# Single replacements in a minibinder against a Saprospiraceae lipocalin-like protein

The target is a lipocalin-like domain-containing protein from Saprospiraceae.

Target sequence: MQKLKYMILLASLSIFFGACPYESTVPIDSPQIRIDSQLLGDWKDSKDEKEHYQIKSLDSFIYEIIKYNKDEREETKYNAYISVINTTKFLNLWEIKSDQSNSTYNLYKIEKMDSKLLIISEVTENIIEKFTTSEALKIFISENMHHSFFYNKEKMKLIHY

Starting binder sequence: SMEEENKKENVNARFLLGDLMQAAEDLIEKYIEEGKPEDEEKIERNINIIKEALEIKGVAPKMSLEEKKETAKDLEEFIKMLKQ

Predicted structure:
């Protein structure tokens, strides 16, 4: 079998998956899960070592996340907090823009979290449903979060340094 | 409510189809890495079936419920063939 035929088929299949993050006007629920000290500190992307994240505590429940690229000196600020659905942890994340304009929430499933490694799965535009209440969003996630289609196939792996 | 049940059935079919497409991608990637043998004609027929279904039906969110179910059945057969 020729590998080229399979690579072409893979490319064809990939056009049916959303690459962009799911954008929600509401979070999964209110902030109620305390800061996990394992998340705090400096992290680098396993695939792009120029991409760095600094995670700090903003208050008892909210993280401040600073994404920066060492070569380009670009800095983006986010706030985030953890929600739990059953036993699965999700991150509600939103950008803090310098012009103070409103941001939507992006959602990530926390696949693994320990002192050295953070693996998260991005919820993507494969999800077309939109919700105006956190209650409806949370029910929808609880019913569908087991589907691999819910997430970007490529996981984010961050390494603590 | 009939309308609410139809919406849930459509969501379930879309997610099932999406999961099967991702499983097919994973298996194809595995075959590329590991050099899977053999029945090249059988594999090519199933690849063509999936390509035709995807080309005709376009973006999965716009597919009818019946189209989603048919495509999911074709993908299940393809995945079964790849696992043999």
């Amino acid at each position: 079998m020729q590998k080229l035929k399979y690579m072409i088929l893979l490319a064809s299949l990939s056009i049916f998956f959303g690459a962009c993050p799911y954008e929600s006007t509401v979070p999964i629920d209110s902030p109620q899960i305390r800061i996990d000290s394992q998340l705090l500190g400096d992290w680098k992307d396993s695939k792009d070592e120029k991409e760095h994240y600094q995670i700090k505590s903003l208050d008892s429940f909210i993280y401040e996340i600073i994404k920066y690229n060492k070569d380009e000196r670009e800095e983006t600020k986010y706030n985030a907090y953890i929600s739990v659905i059953n036993t699965t942890k999700f991150l509600n994340l939103w950008e803090i823009k310098s012009d103070q304009s409103n941001s939507t929430y992006n959602l990530y499933k926390i696949e693994k979290m320990d002192s050295k490694l953070l693996i998260i799965s991005e919820v993507t535009e494969n999800i077309i449903e939109k919700f105006t209440t956190s209650e409806a969003l949370k029910i929808f996630i609880s019913e569908n979060m087991h589907h691999s289609f819910f997430y970007n196939k490529e996981k984010m792996k961050l390494i603590h340094y | 409510s009939m309308e609410e049940e139809n919406k849930k059935e459509n969501v379930n079919a879309r997610f099932l189809l999406g999961d099967l497409m991702q499983a097919a991608e994973d298996l194809i990637e595995k075959y590329i890495e590991e050099g899977k043998p053999e029945d090249e004609e059988k594999i090519e027929r199933n690849i063509n079936i999936i390509k035709e279904a995807l080309e005709i039906k376009g973006v999965a969110p716009k597919m009818s419920l019946e189209e989603k179910k048919e495509t999911a059945k074709d993908l299940e057969e393809f995945i079964k063939m790849l696992k043999q």

All structures and outcomes below are computed predictions, untested by experiment.

## Ala60Gly

Binder Ala60 lies in a loop and has no lasting contact with the target. With Ala60Gly, the candidate is likely a better binder than the starting design and becomes the baseline. Gly60 also stays clear of the target, although binder Glu40 now meets target Gln2. Glycine may ease the loop's geometry, but the contacts offer no clear explanation.

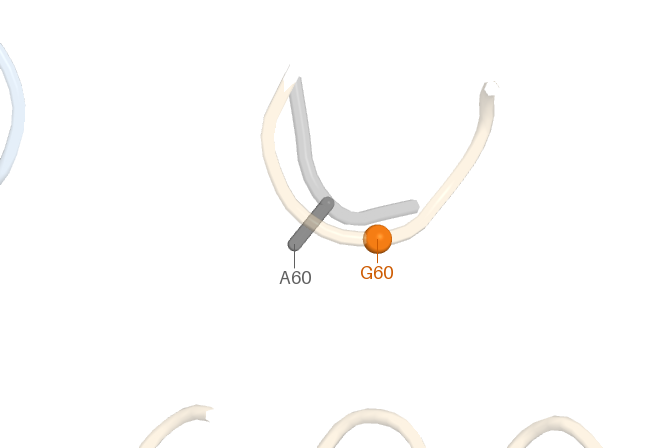
Ala60Gly, with the old binder overlaid on the new pose and no target residue in range; close-ups show old side chains in gray, new ones in orange and target residues in blue. These views use one predicted model apiece and draw its polar contacts as dashes; only those that persist from model to model count as bonds in the text.

## Glu44Arg

Glu44, in binder helix 2, forms a salt bridge with target Lys5. The predicted effect of Glu44Arg on binding is neutral, and the baseline is kept. Arg44 finds no stable partner, but binder Glu40 takes over the bridge to Lys5, which may offset the charge reversal.

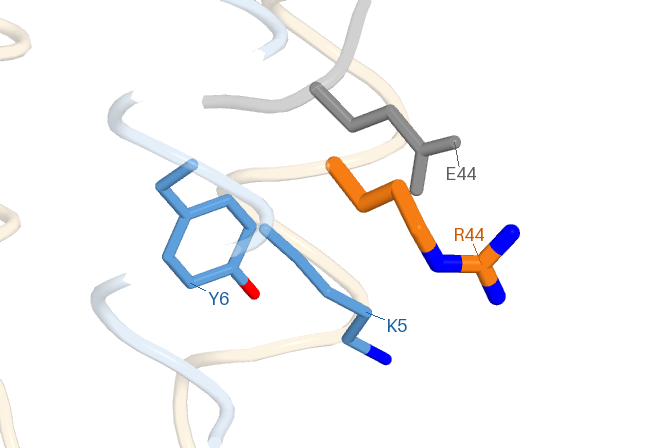
Glu44Arg with target Lys5 and Tyr6.

## Asn12Tyr

Asn12, in binder helix 1, only grazes target Asn144. For Asn12Tyr, the model expects binding to fall, so the replacement is dropped. The new ring rests against target His147, while binder Glu40 leaves target Gln2. Tyrosine may be too bulky for this site despite the added contact.

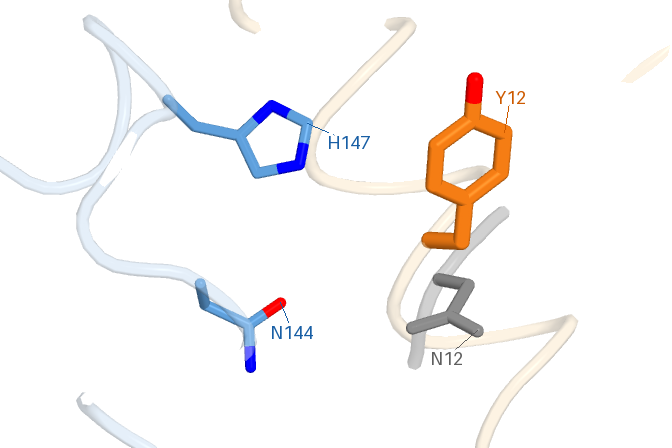
Asn12Tyr with target Asn144 and His147.

## Gln22Asp

Gln22, in binder helix 1, touches target Phe17 and Phe149 and hydrogen-bonds to Ser148. Predicted affinity after Gln22Asp stands level with that of the baseline, which is retained. The shorter aspartate gives up the aromatic contacts but keeps the bond to Ser148, suggesting that glutamine gains little from those rings.

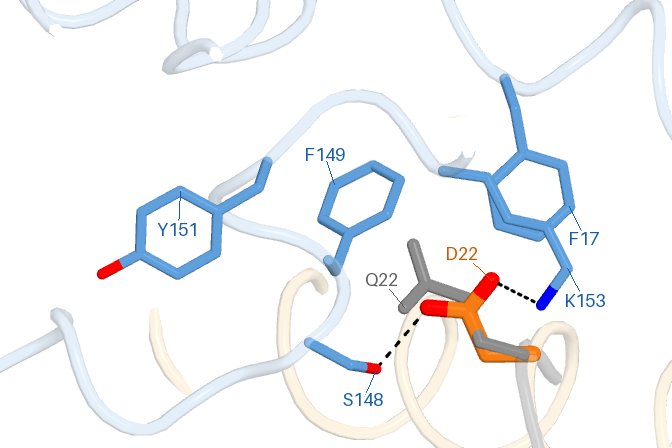
Gln22Asp with target Phe17, Ser148, Phe149, Tyr151 and Lys153.

## Ile32Ala

Ile32, in binder helix 1, sits against target Tyr6, Met7 and Leu10. The computed verdict on Ile32Ala is neutral for binding, and isoleucine stays. Alanine only brushes target Lys3 and Tyr6, so a large hydrophobic side chain appears dispensable here in this baseline.

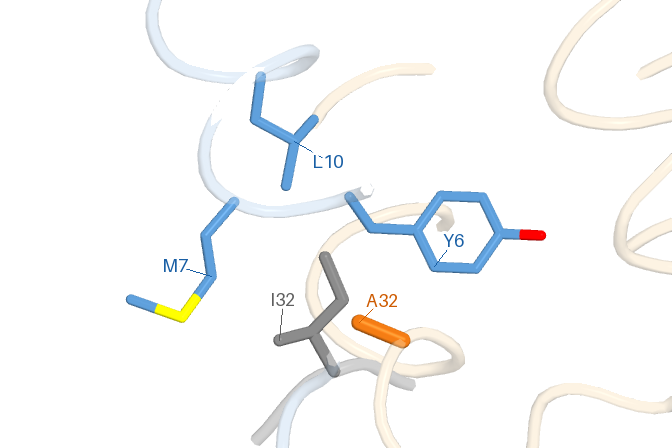
Ile32Ala with target Tyr6, Met7 and Leu10.

## Met2Ser

Met2, at the start of binder helix 1, makes no persistent target contact. The Met2Ser candidate is likely on par with the baseline and is not adopted. Serine is equally uninvolved. A hydrogen bond from binder Glu25 to target Ser14 disappears, as does a contact between binder Pro61 and target Ile128, with little apparent cost.

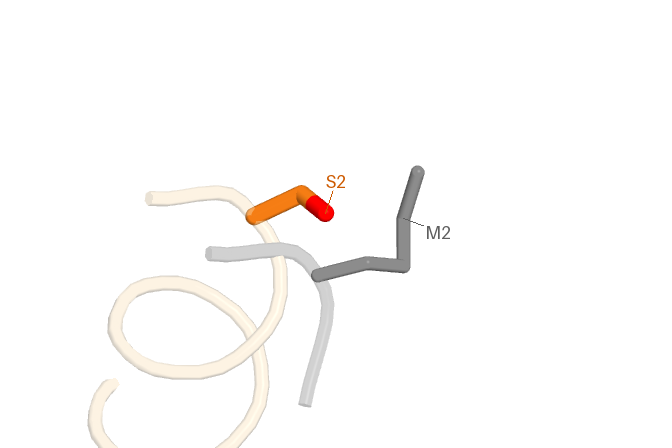
Met2Ser, with the old binder overlaid on the new pose and no target residue in range.

## Asp19Ser

Asp19, in binder helix 1, lies against target His147 and hydrogen-bonds to His147, Ser148 and the backbone of Ser148 and Phe149. The predicted effect of Asp19Ser is strongly unfavorable, and aspartate is retained. The model can no longer place the binder reliably, so no new contacts can be assigned. A short, neutral hydroxyl probably cannot sustain the network organized by the carboxylate.

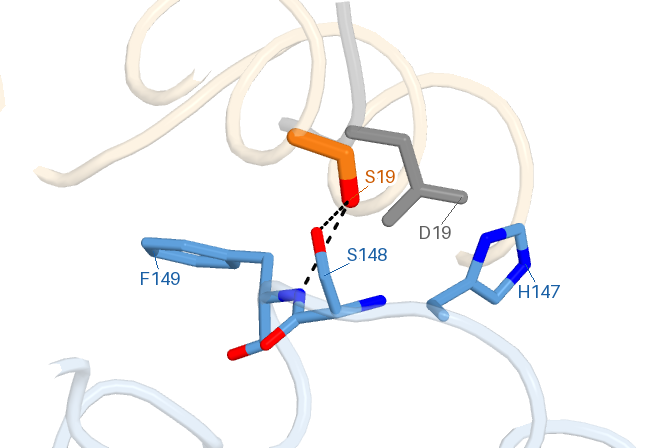
Asp19Ser with target His147, Ser148 and Phe149.

## Gln22Tyr

Binder Gln22 still contacts target Phe17, Ser148 and Phe149. For Gln22Tyr, the model expects binding to rise, and this candidate becomes the baseline. Tyrosine nestles among target Phe17, Ser148, Phe149 and Lys153, and hydrogen-bonds to Asn126 and the backbone of Tyr151. Its rigid ring and distal hydroxyl probably fill the site and reach partners that neither glutamine nor aspartate engages.

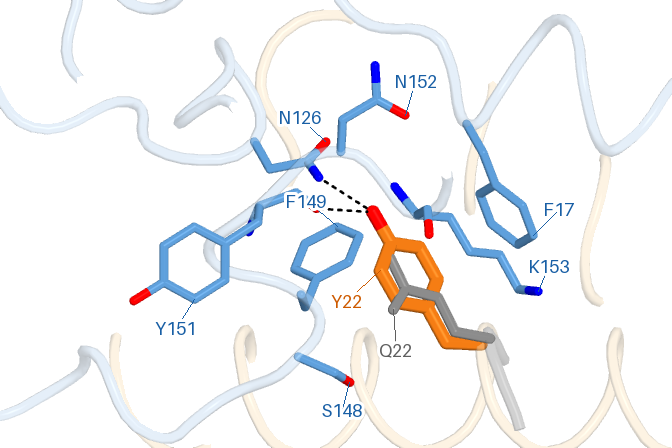
Gln22Tyr with target Phe17, Asn126, Ser148, Phe149, Tyr151, Asn152 and Lys153.

## Ile43Leu

Ile43, in binder helix 2, leans on target Tyr6. Modelled affinity after Ile43Leu is about level with that of the baseline, which is unchanged. Leucine keeps the Tyr6 contact, suggesting that the ring accepts either aliphatic shape.

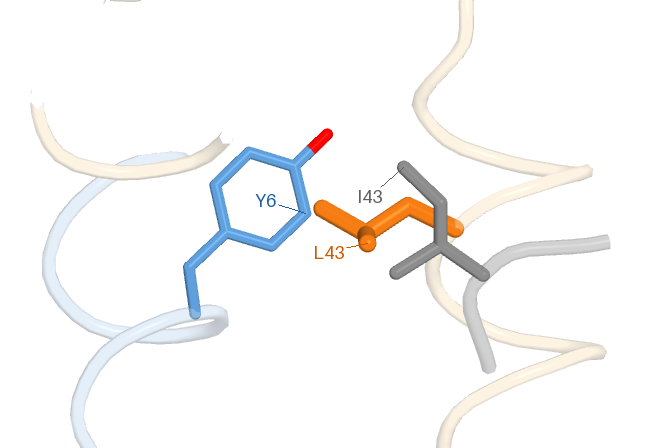
Ile43Leu with target Tyr6.

## Leu54Lys

Leu54, in binder helix 2, contacts target Phe16 and Phe17. Leu54Lys is predicted to be strongly stabilizing for binding and is carried into the baseline. Lysine leaves the rings and hydrogen-bonds to the backbone of target Leu13.

Other contacts rearrange as well. Binder Lys8 meets target Glu143, binder Asn12 bonds to target His147, and binder Glu25 meets target Ile15. Target Phe17 separates from binder Tyr22 and Glu25, and Glu25 loses its salt bridge to target Lys153. The lysine amine may cap the end of the target helix at Leu13, settling the following loop in a more favorable position.

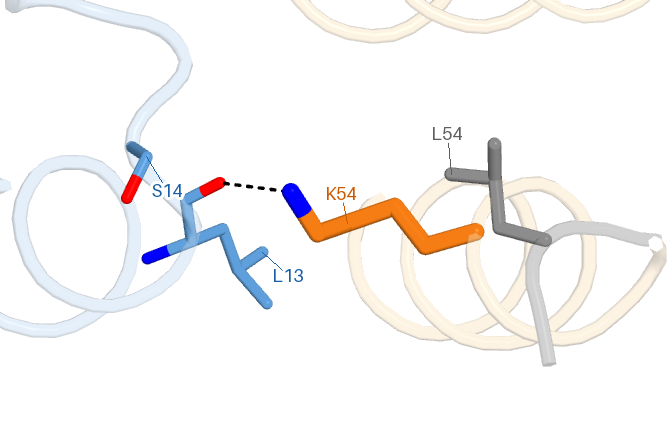
Leu54Lys with target Leu13 and Ser14, the old binder overlaid on the new pose.

## Glu44Leu

In the current baseline, binder Glu44 both touches and hydrogen-bonds to target Tyr6. The Glu44Leu candidate is likely a much poorer binder and is discarded. Leucine touches Tyr6 but cannot hydrogen-bond to it. Farther away, binder Lys8 loses target Glu143, and binder Asn12 and Leu16 lose target His147. Since arginine is tolerated in an earlier baseline, the position may need polarity more than negative charge, or its role may have grown with the Tyr6 bond.

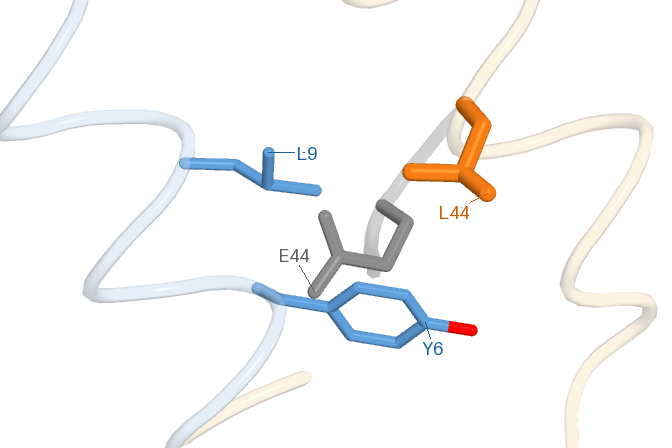
Glu44Leu with target Tyr6 and Leu9, the old binder overlaid on the new pose.

## Tyr31Leu

Tyr31, in binder helix 1, has no regular partner on the target. The predicted effect of Tyr31Leu is neutral, and tyrosine stays. Leucine also lies outside the interface, and the loss of a hydrogen bond between binder Glu40 and target Tyr6 seems to matter little by itself.

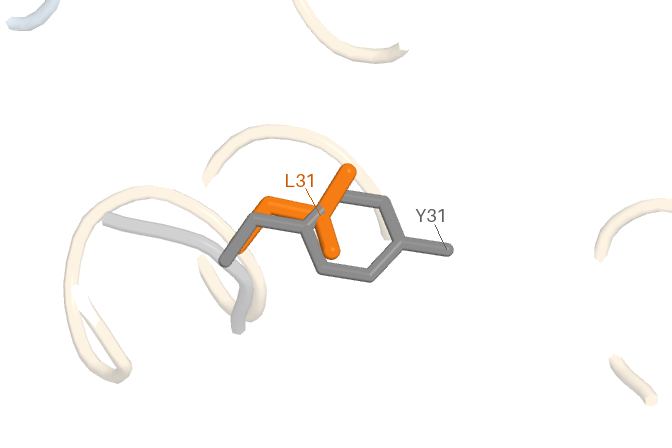
Tyr31Leu, with no target residue in range.

## Ile32Lys

Binder Ile32 now rests against target Lys3 and Tyr6. For Ile32Lys, the model expects binding to fall sharply, and the baseline stands. Lysine merely skims target Leu10, and binder Glu40 and Glu44 both lose their hydrogen bonds to target Tyr6. Alanine is tolerated in an earlier baseline, so the likelier problem is a long, positive side chain beside target Lys3 and a largely hydrophobic surface.

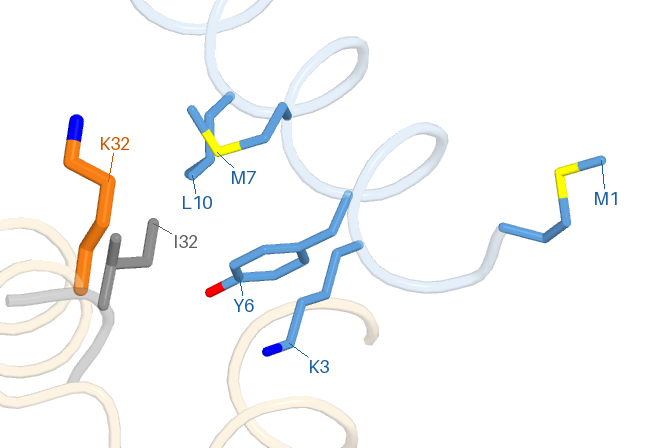
Ile32Lys with target Met1, Lys3, Tyr6, Met7 and Leu10.

## Met21Phe

Met21, in binder helix 1, contacts target Ile15 and Phe149. Predicted affinity after Met21Phe stands far below that of the baseline, so methionine is kept. Phenylalanine engages target Leu13 and Phe17 instead, and the binder shifts position. Binder Glu25 regains its bridge to target Lys153, but binder Lys8, Asn12 and Leu16 lose their contacts with target Glu143 and His147. The rigid ring probably cannot fit the space that flexible methionine occupies.

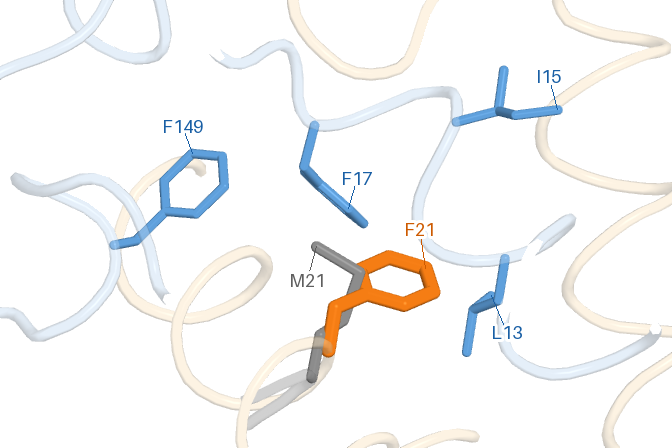
Met21Phe with target Leu13, Ile15, Phe17 and Phe149.

## Asp19Glu

Binder Asp19 retains its hydrogen bonds to target His147, Ser148 and Phe149. The computed verdict on Asp19Glu is destabilizing for binding, and the replacement is rejected. Glutamate still touches and bonds to His147, but the bonds to Ser148 and Phe149 are gone. The extra methylene probably moves the carboxylate out of register with the backbone. Together with the serine candidate, this suggests that both charge and length matter.

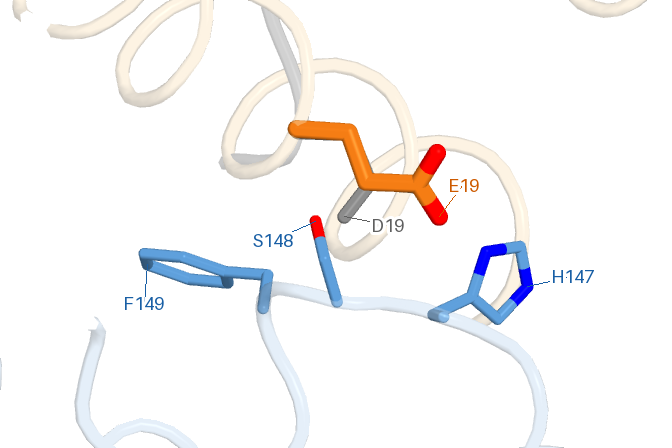
Asp19Glu with target His147, Ser148 and Phe149.

## Final design

The best design carries Ala60Gly, Gln22Tyr and Leu54Lys. It is predicted to bind far better than the starting design, and its interface is modelled with confidence.

Final binder sequence: SMEEENKKENVNARFLLGDLMYAAEDLIEKYIEEGKPEDEEKIERNINIIKEAKEIKGVGPKMSLEEKKETAKDLEEFIKMLKQ

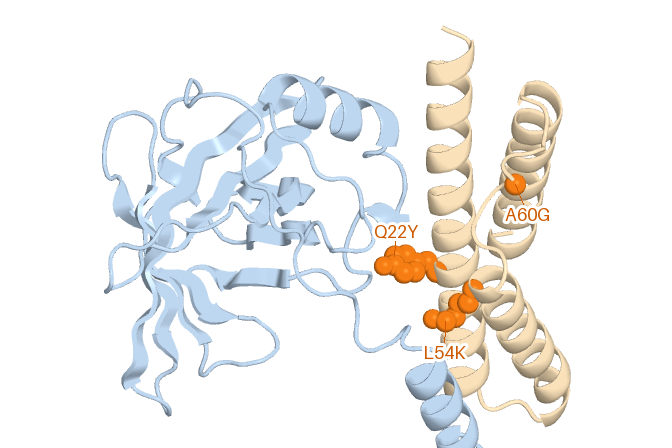
The final complex, with the target in pale blue, the binder in pale orange and the side chains that differ from the start as orange spheres.

## What the predictions favor

At the target's His147 to Lys153 segment, the predictions favor aspartate at binder position 19, for its backbone hydrogen bonds, and tyrosine at 22, for its ring and hydroxyl. Nearby, binder Phe15 sits among target Ile127, Phe140, Phe149 and Phe150, binder Arg14 pairs with target Glu129, and binder Glu29 and Asp26 pair with target Lys153. These residues are never replaced, so their importance is inferred from contacts alone.

Along the target's N-terminal helix and the loop after it, the predictions favor lysine at binder position 54 to meet the Leu13 backbone, and flexible methionine at 21 beside Ile15. Around target Tyr6, they favor a polar residue such as glutamate at binder position 44 and aliphatic residues at 32 and 43. Glycine is preferred to alanine at binder loop position 60, for reasons that remain unclear.

The replacements to avoid, according to the predictions, are serine or glutamate at binder position 19, tyrosine at 12, phenylalanine at 21, lysine at 32 and leucine at 44.